# Mutating a minibinder against a Bacteroidota ABM domain protein

The target is an ABM domain-containing protein from Bacteroidota, possibly a single domain of it.

Target sequence: MINRIVKMEFDPEKVPAFRELFNKQQHLIRHFPGCLHLELWEHAASGNTWFTFSQWESEAALEKYRHSELFRETWTATRALFNGKPAAWTVLPAVKL

Starting minibinder: SLRAYLRDQFAEVAQIATDAERREGVALYQDVQEKRRRGDRAGLRRAIDAFLSWVARVRRAHQ

The two are predicted to dock like this:
Amino acid sequence: MINRIVKMEFDPEKVPAFRELFNKQQHLIRHFPGCLHLELWEHAASGNTWFTFSQWESEAALEKYRHSELFRETWTATRALFNGKPAAWTVLPAVKL
Amino acid sequence: SLRAYLRDQFAEVAQIATDAERREGVALYQDVQEKRRRGDRAGLRRAIDAFLSWVARVRRAHQ
Repeated sequence: MINRIVKMEFDPEKVPAFRELFNKQQHLIRHFPGCLHLELWEHAASGNTWFTFSQWESEAALEKYRHSELFRETWTATRALFNGKPAAWTVLPAVKL
Repeated sequence: SLRAYLRDQFAEVAQIATDAERREGVALYQDVQEKRRRGDRAGLRRAIDAFLSWVARVRRAHQ
């Protein structure tokens, strides 16, 4: 199991468009083969910075998603709404209490 | 476009669907995408029909 965090920076006036796009895509992503979990996070102090947190069975499962038509369409549409550089991290659980 | 139409149909019914229905719907949606990618025209028509039948079943079940 691996975790994936993606940070996105939006023009404030584009946030509603992003929310609508994510709403349309969220169940397609959540139920993509090998996806175990999906959340969307809003930065507490800013309305313009958003994160996805997802969990995948394996790095291979994440890579299949990242090379899928679904990912390509979603990312192309989402990046058109950015006003800053995205960042992404694949992280492994080290400690869970 | 046909792709946008199918995606919008999925998004609409997914809001009222159960998780089991959503998993089935995603599998059918992914089959459409695979048939398109391969250029399998007969398979594509069958996959679209199966997907739209799923949409109709979810709508009916949740009326």

The target's site comprises a helical stretch from Leu21 to His31, the loop residues Phe32 and Pro33, and another helical stretch bearing Glu69, Leu70 and Glu73. The binder faces it with helices 1 and 2. All structures and binding effects here are computed, and none has been measured. Each mutant is made from and compared with the template, the best design so far.

## F10L/R23M/V26L

What does F10L/R23M/V26L do to the starting design?

Predicted binding is weaker. In the template, binder Phe10 on helix 1 and Arg23 and Val26 on helix 2 together cover target His27, Leu28 and His31. The mutations may spoil that fit, but the mutant cannot be placed reliably, so its contacts are unknown.

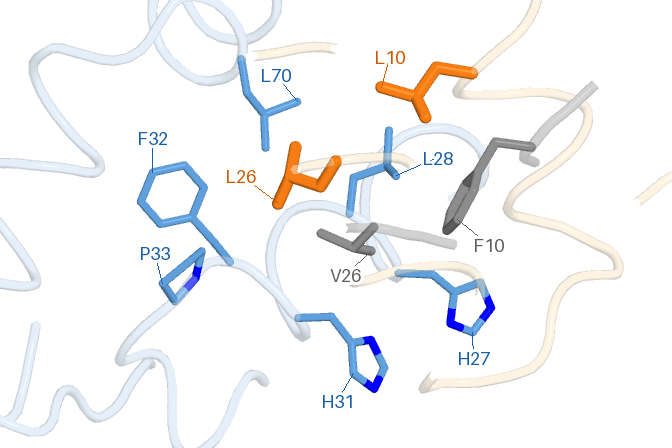
V26L and F10L are shown with old side chains in gray, new ones in orange, and target residues including His27, Leu28 and His31 in blue. The close-ups each come from a single predicted structure, whose polar contacts are dashed; the text counts only contacts that most of the models share.

## D19N/Q33R/R36A

How does D19N/Q33R/R36A, all on helix 2, fare?

It scores below the template. Originally, binder Asp19 rests against target His31, while binder Gln33 grazes target Glu69 and binder Arg36 forms a salt bridge with it. Alanine cannot keep that bridge, which may matter, though the mutant's binding geometry is uncertain.

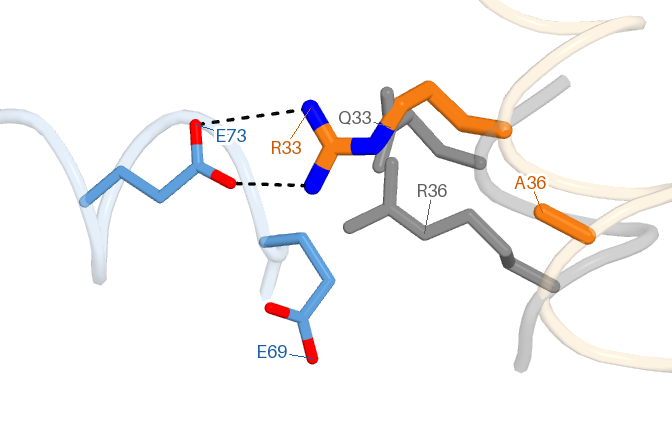
Q33R and R36A appear beside target Glu69 and Glu73.

## F10V/V26L

What follows from F10V/V26L?

A large predicted loss follows, with no dependable placement. Valine lacks the reach of the binder's Phe10 ring toward target His27 and Leu28, and a longer side chain at binder position 26 apparently does not compensate.

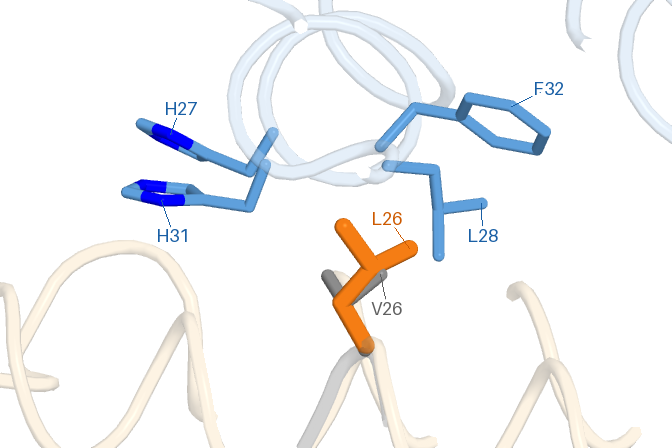
V26L is overlaid on the template's pose near target His27, Leu28, His31 and Phe32.

## F10D/R22K

Where does F10D/R22K score?

It falls far below the template, and its position on the target is unresolved. Aspartate puts a charge where binder Phe10 meets the nonpolar target Leu28. Lysine lacks the flat guanidinium group of binder Arg22, which lies against target His27 and His31. Either change could be costly.

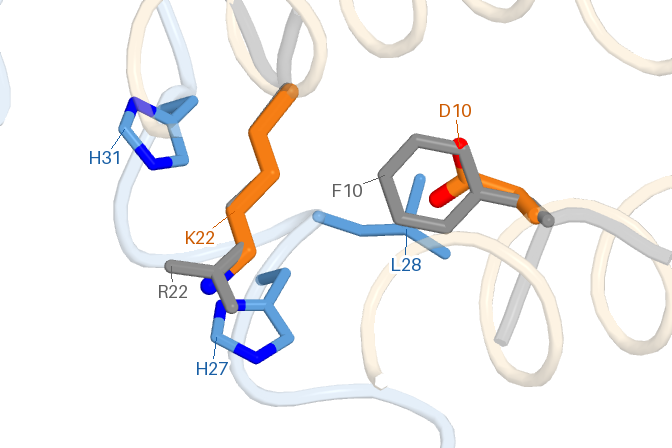
F10D and R22K are overlaid on the template's pose by target His27, Leu28 and His31.

## D8S/A11L/V26I

Does D8S/A11L/V26I help or hurt?

The mutant is predicted to bind much worse. Serine gives up the charge that pairs binder Asp8 with target Lys24. Binder Leu11 might crowd the same lysine, and Ile26 adds bulk where valine meets target Leu28 and His31. Without a trustworthy pose, these remain guesses.

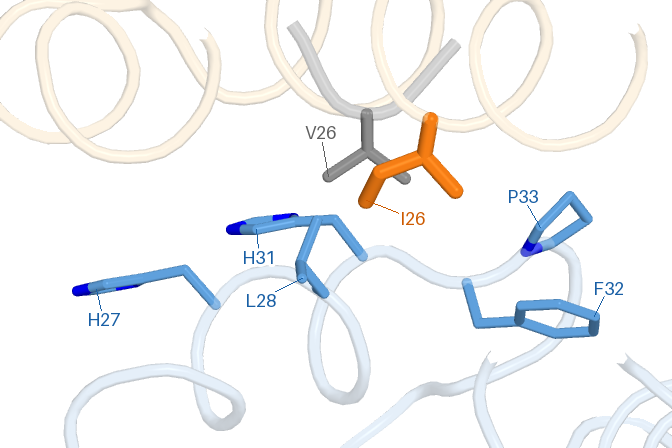
V26I is drawn with target His27, Leu28, His31, Phe32 and Pro33.

## F10R/A14G/R22N

What is the effect of F10R/A14G/R22N?

Predicted binding is far weaker, and no clear arrangement emerges. Binder Phe10, Ala14 and Arg22 all touch target His27 in the template, so its surroundings change all at once. Glycine may also loosen helix 1.

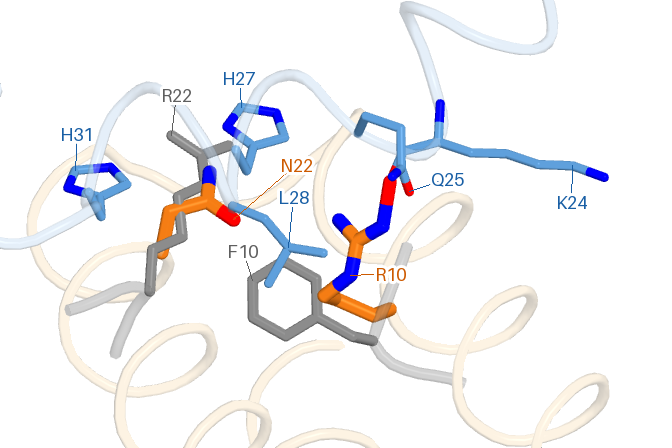
F10R and R22N appear with target Lys24, Gln25, His27, Leu28 and His31.

## Q30S

How much does Q30S matter on its own?

The mutant scores about level with the template, which is retained. Binder Gln30 on helix 2 leans on target Phe32, whereas serine hardly reaches it. New contacts may offset this: binder Arg7 meets target Lys24, and binder Gln33 meets target Glu69 and hydrogen-bonds to target Glu73.

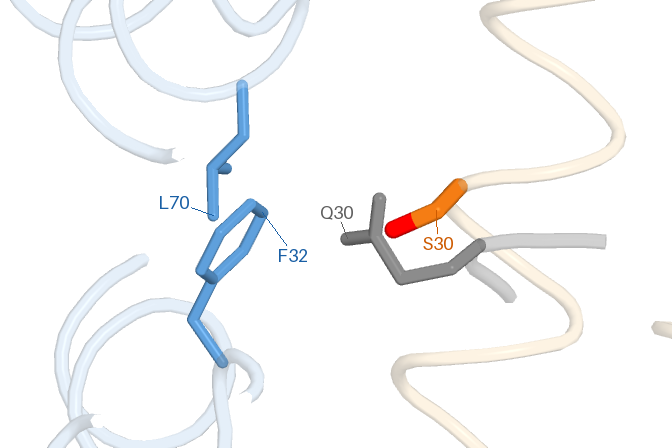
Q30S is shown near target Phe32 and Leu70.

## A11L/R36S

How does A11L/R36S compare with the template?

It scores far below, with no reliable pose. Binder Ala11 sits against target Lys24, where leucine may not fit, and serine cannot reproduce the salt bridge from binder Arg36 to target Glu69. The two effects cannot be separated.

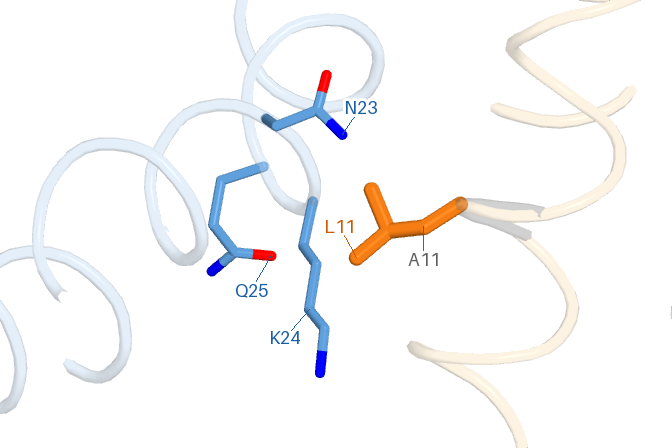
A11L is overlaid on the template's pose beside target Asn23, Lys24 and Gln25.

## R3Q/D8E

What does R3Q/D8E on helix 1 bring?

It brings a predicted loss. Glutamine removes the charge pairing binder Arg3 with target Glu69. Glutamate keeps the charge of binder Asp8, but its extra length may suit target Lys24 less well. The mutant's own contacts are uncertain.

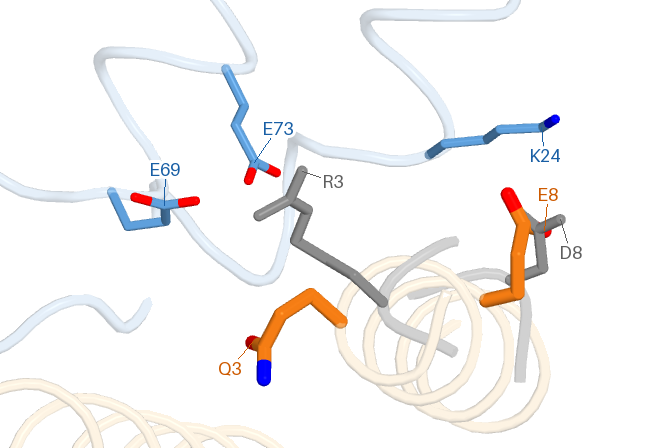
R3Q and D8E are drawn with target Lys24, Glu69 and Glu73.

## Q15E/Q30L

What happens with Q15E/Q30L?

The predicted gain is large, and this mutant becomes the template. Binder Gln15 on helix 1 only brushes target Asn23, whereas glutamate hydrogen-bonds to target His27. Binder Leu30 covers target Pro33 as well as Phe32, a nonpolar patch that plausibly prefers leucine to glutamine. Elsewhere, binder Gln33 engages target Glu69 and Glu73, while binder Arg3 loses its salt bridge. Neither mutation can take sole credit.

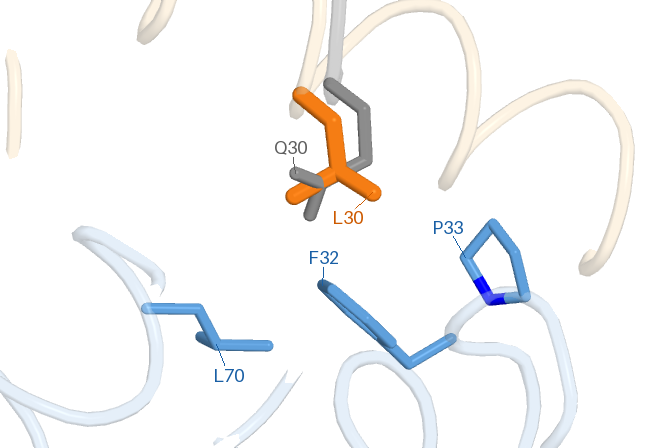
Q30L is shown with target Phe32, Pro33 and Leu70.

## D8F/R22K

How does this template respond to D8F/R22K?

Predicted binding becomes much weaker. Binder Phe8 loses the salt bridge to target Lys24 and finds no lasting contact, and binder Glu15 loses its hydrogen bond. Binder Lys22 still touches target His27 and His31, so suspicion leans toward D8F, although it is not isolated.

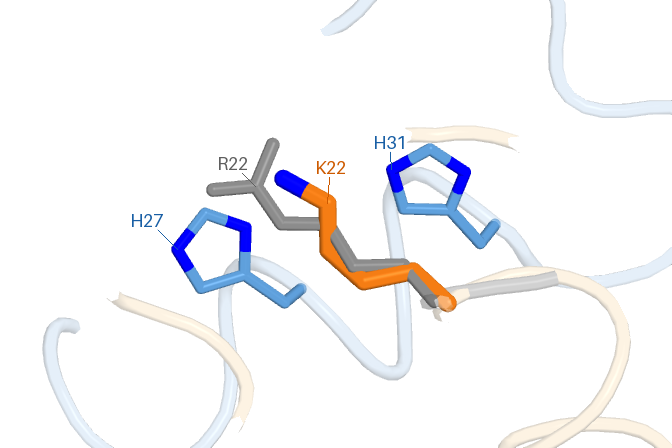
R22K appears beside target His27 and His31.

## E15H/V26S/Y29H

Which way does E15H/V26S/Y29H move the prediction?

The result is a large predicted loss. Binder His15 drops the hydrogen bond to target His27. On helix 2, Ser26 trades nonpolar contact with target Leu28 for a hydrogen bond to its backbone, while binder His29 still touches that leucine. Binder Asp19 and Gln33 lose interactions as Arg3 and Arg7 gain them. More polar surroundings may suit target Leu28 poorly.

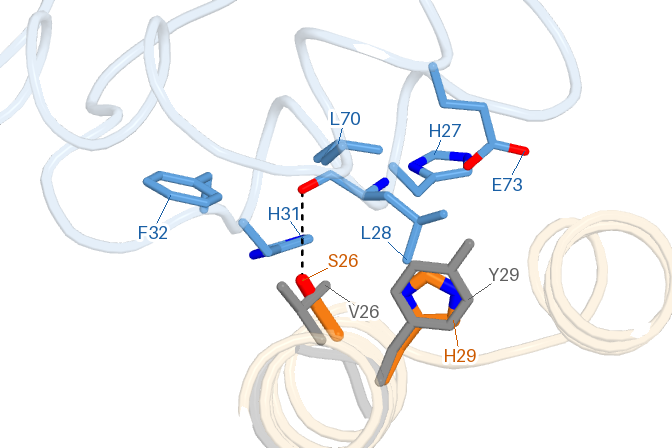
V26S and Y29H are shown among target residues including His27, Leu28 and His31.

## R7A/E15I/R22S

What comes of R7A/E15I/R22S?

This mutant is predicted to bind far worse. Alanine removes the positive charge of binder Arg7 near target Lys24, but makes only faint contact. Binder Ile15 and Ser22 both lose touch with target His27, and binder Gln33 loses its hydrogen bond to target Glu73. These losses probably outweigh any relief from repulsion.

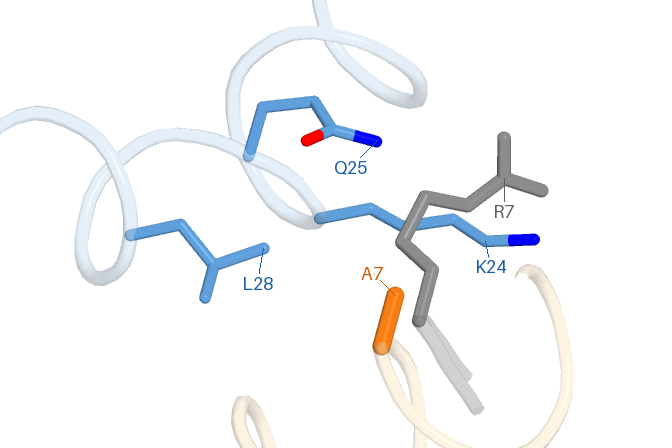
R7A is drawn near target Lys24, Gln25 and Leu28.

## R7F

What does R7F do alone?

It gives a predicted gain and joins the template. On helix 1, phenylalanine replaces a like charge near target Lys24 with a ring that lies against target Lys24, Gln25 and Leu28. Binder Leu30 also reaches target Leu70. Reduced repulsion and added nonpolar contact may both contribute.

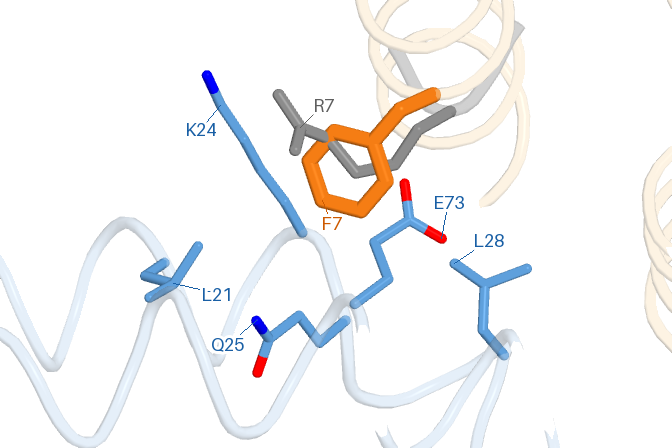
R7F is shown with target residues including Lys24, Gln25 and Leu28.

## A20E/A27L/I48T

Does A20E/A27L/I48T make a difference?

It scores above the template, and all three mutations carry forward. Binder Leu27 on helix 2 just skims target Pro33, which alanine does not. Binder positions 20, on helix 2, and 48, on helix 3, have no persistent target contact before or after. The contacts do little to explain this result.

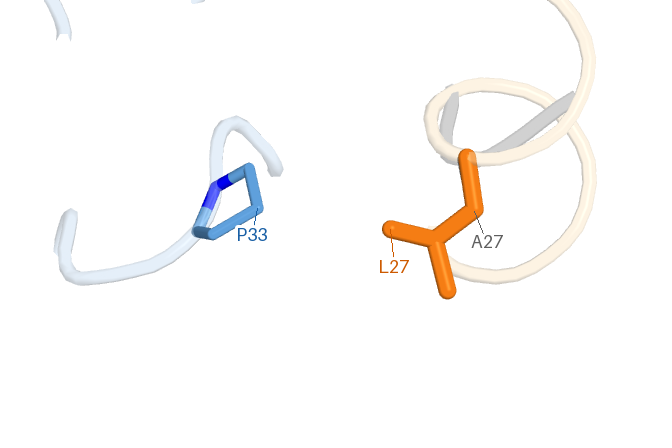
A27L appears near target Pro33.

## Q33H

How does Q33H fare?

Predicted binding is weaker, so glutamine stays. In the template, binder Gln33 lies against target Glu69 and Leu70 and hydrogen-bonds to target Glu73 and the Leu70 backbone. Histidine keeps the glutamate contacts but loses both interactions with the leucine. Binder Arg36 also loses its salt bridges to both glutamates, although binder Tyr29 gains a hydrogen bond to target Glu73. The flexible amide probably fits here better than a rigid ring.

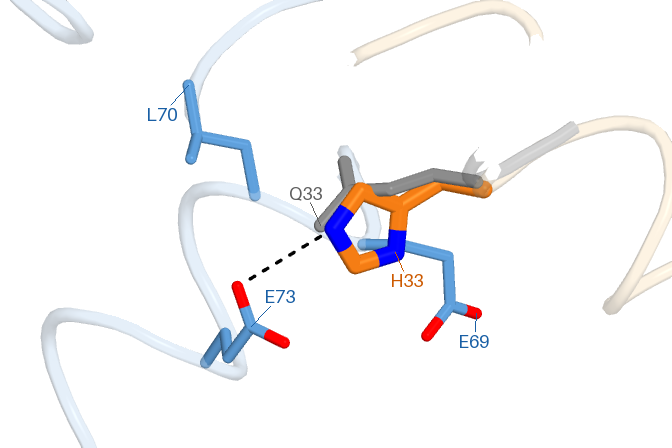
Q33H is drawn with target Glu69, Leu70 and Glu73.

## K35L/T48I

Where does K35L/T48I land?

It scores far below the template. Neither binder position, on helices 2 and 3 respectively, holds a lasting target contact before or after, yet binder Arg36 loses its salt bridge to target Glu69. An indirect shift of the helices is possible, but the contacts leave the size of the loss unexplained.

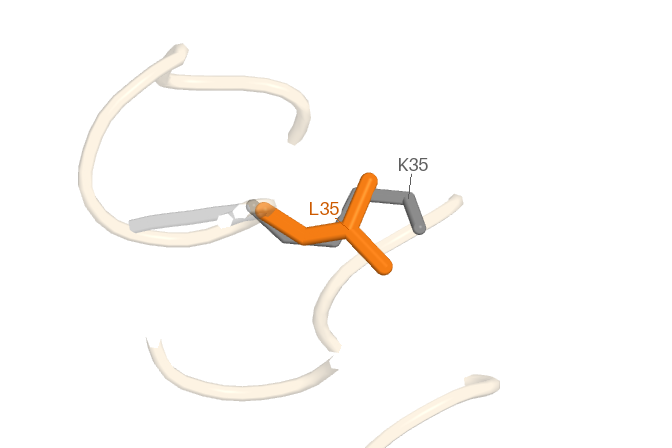
K35L is shown with no target residue close enough to draw.

## The resulting design

The best design carries R7F/Q15E/A20E/A27L/Q30L/I48T. It is predicted to bind far better than the start, with a confidently modelled interface.

Final sequence: SLRAYLFDQFAEVAEIATDEERREGVLLYLDVQEKRRRGDRAGLRRATDAFLSWVARVRRAHQ

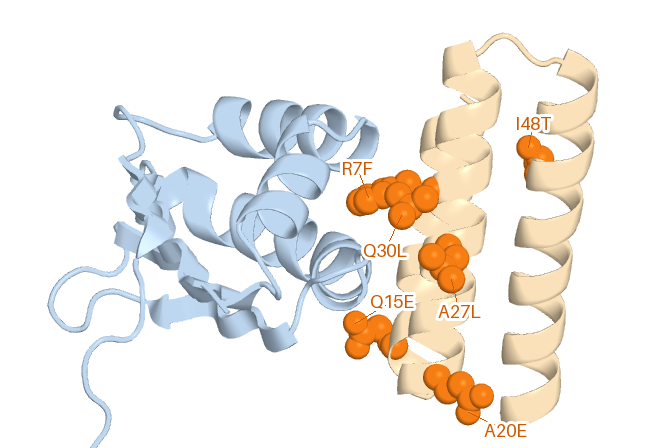
The final complex shows the target in pale blue, the binder in pale orange, and side chains differing from the start as orange spheres.

## What this target wants from a binder

The predictions favor a nonpolar center, with binder Phe7, Phe10, Val26 and Tyr29 around target Leu28, and binder Leu30 against target Phe32, Pro33 and Leu70. Nearby, the binder keeps small alanines at positions 11 and 14, and Arg22 spans target His27 and His31.

Polar partners are favored at the edges. Binder Asp8 pairs with target Lys24, binder Arg36 with target Glu69 and Glu73, and binder Gln33 hydrogen-bonds to target Glu73 and the Leu70 backbone. Binder Glu15 hydrogen-bonds to target Gln26 in the final model, rather than His27.

Single mutations support phenylalanine over arginine at binder position 7 and glutamine over histidine at 33. More tentatively, because those mutations come in groups, the predictions disfavor replacing binder Phe10, Arg22 or Val26, enlarging Ala11, or removing the charge of Asp8, Glu15 or Arg36.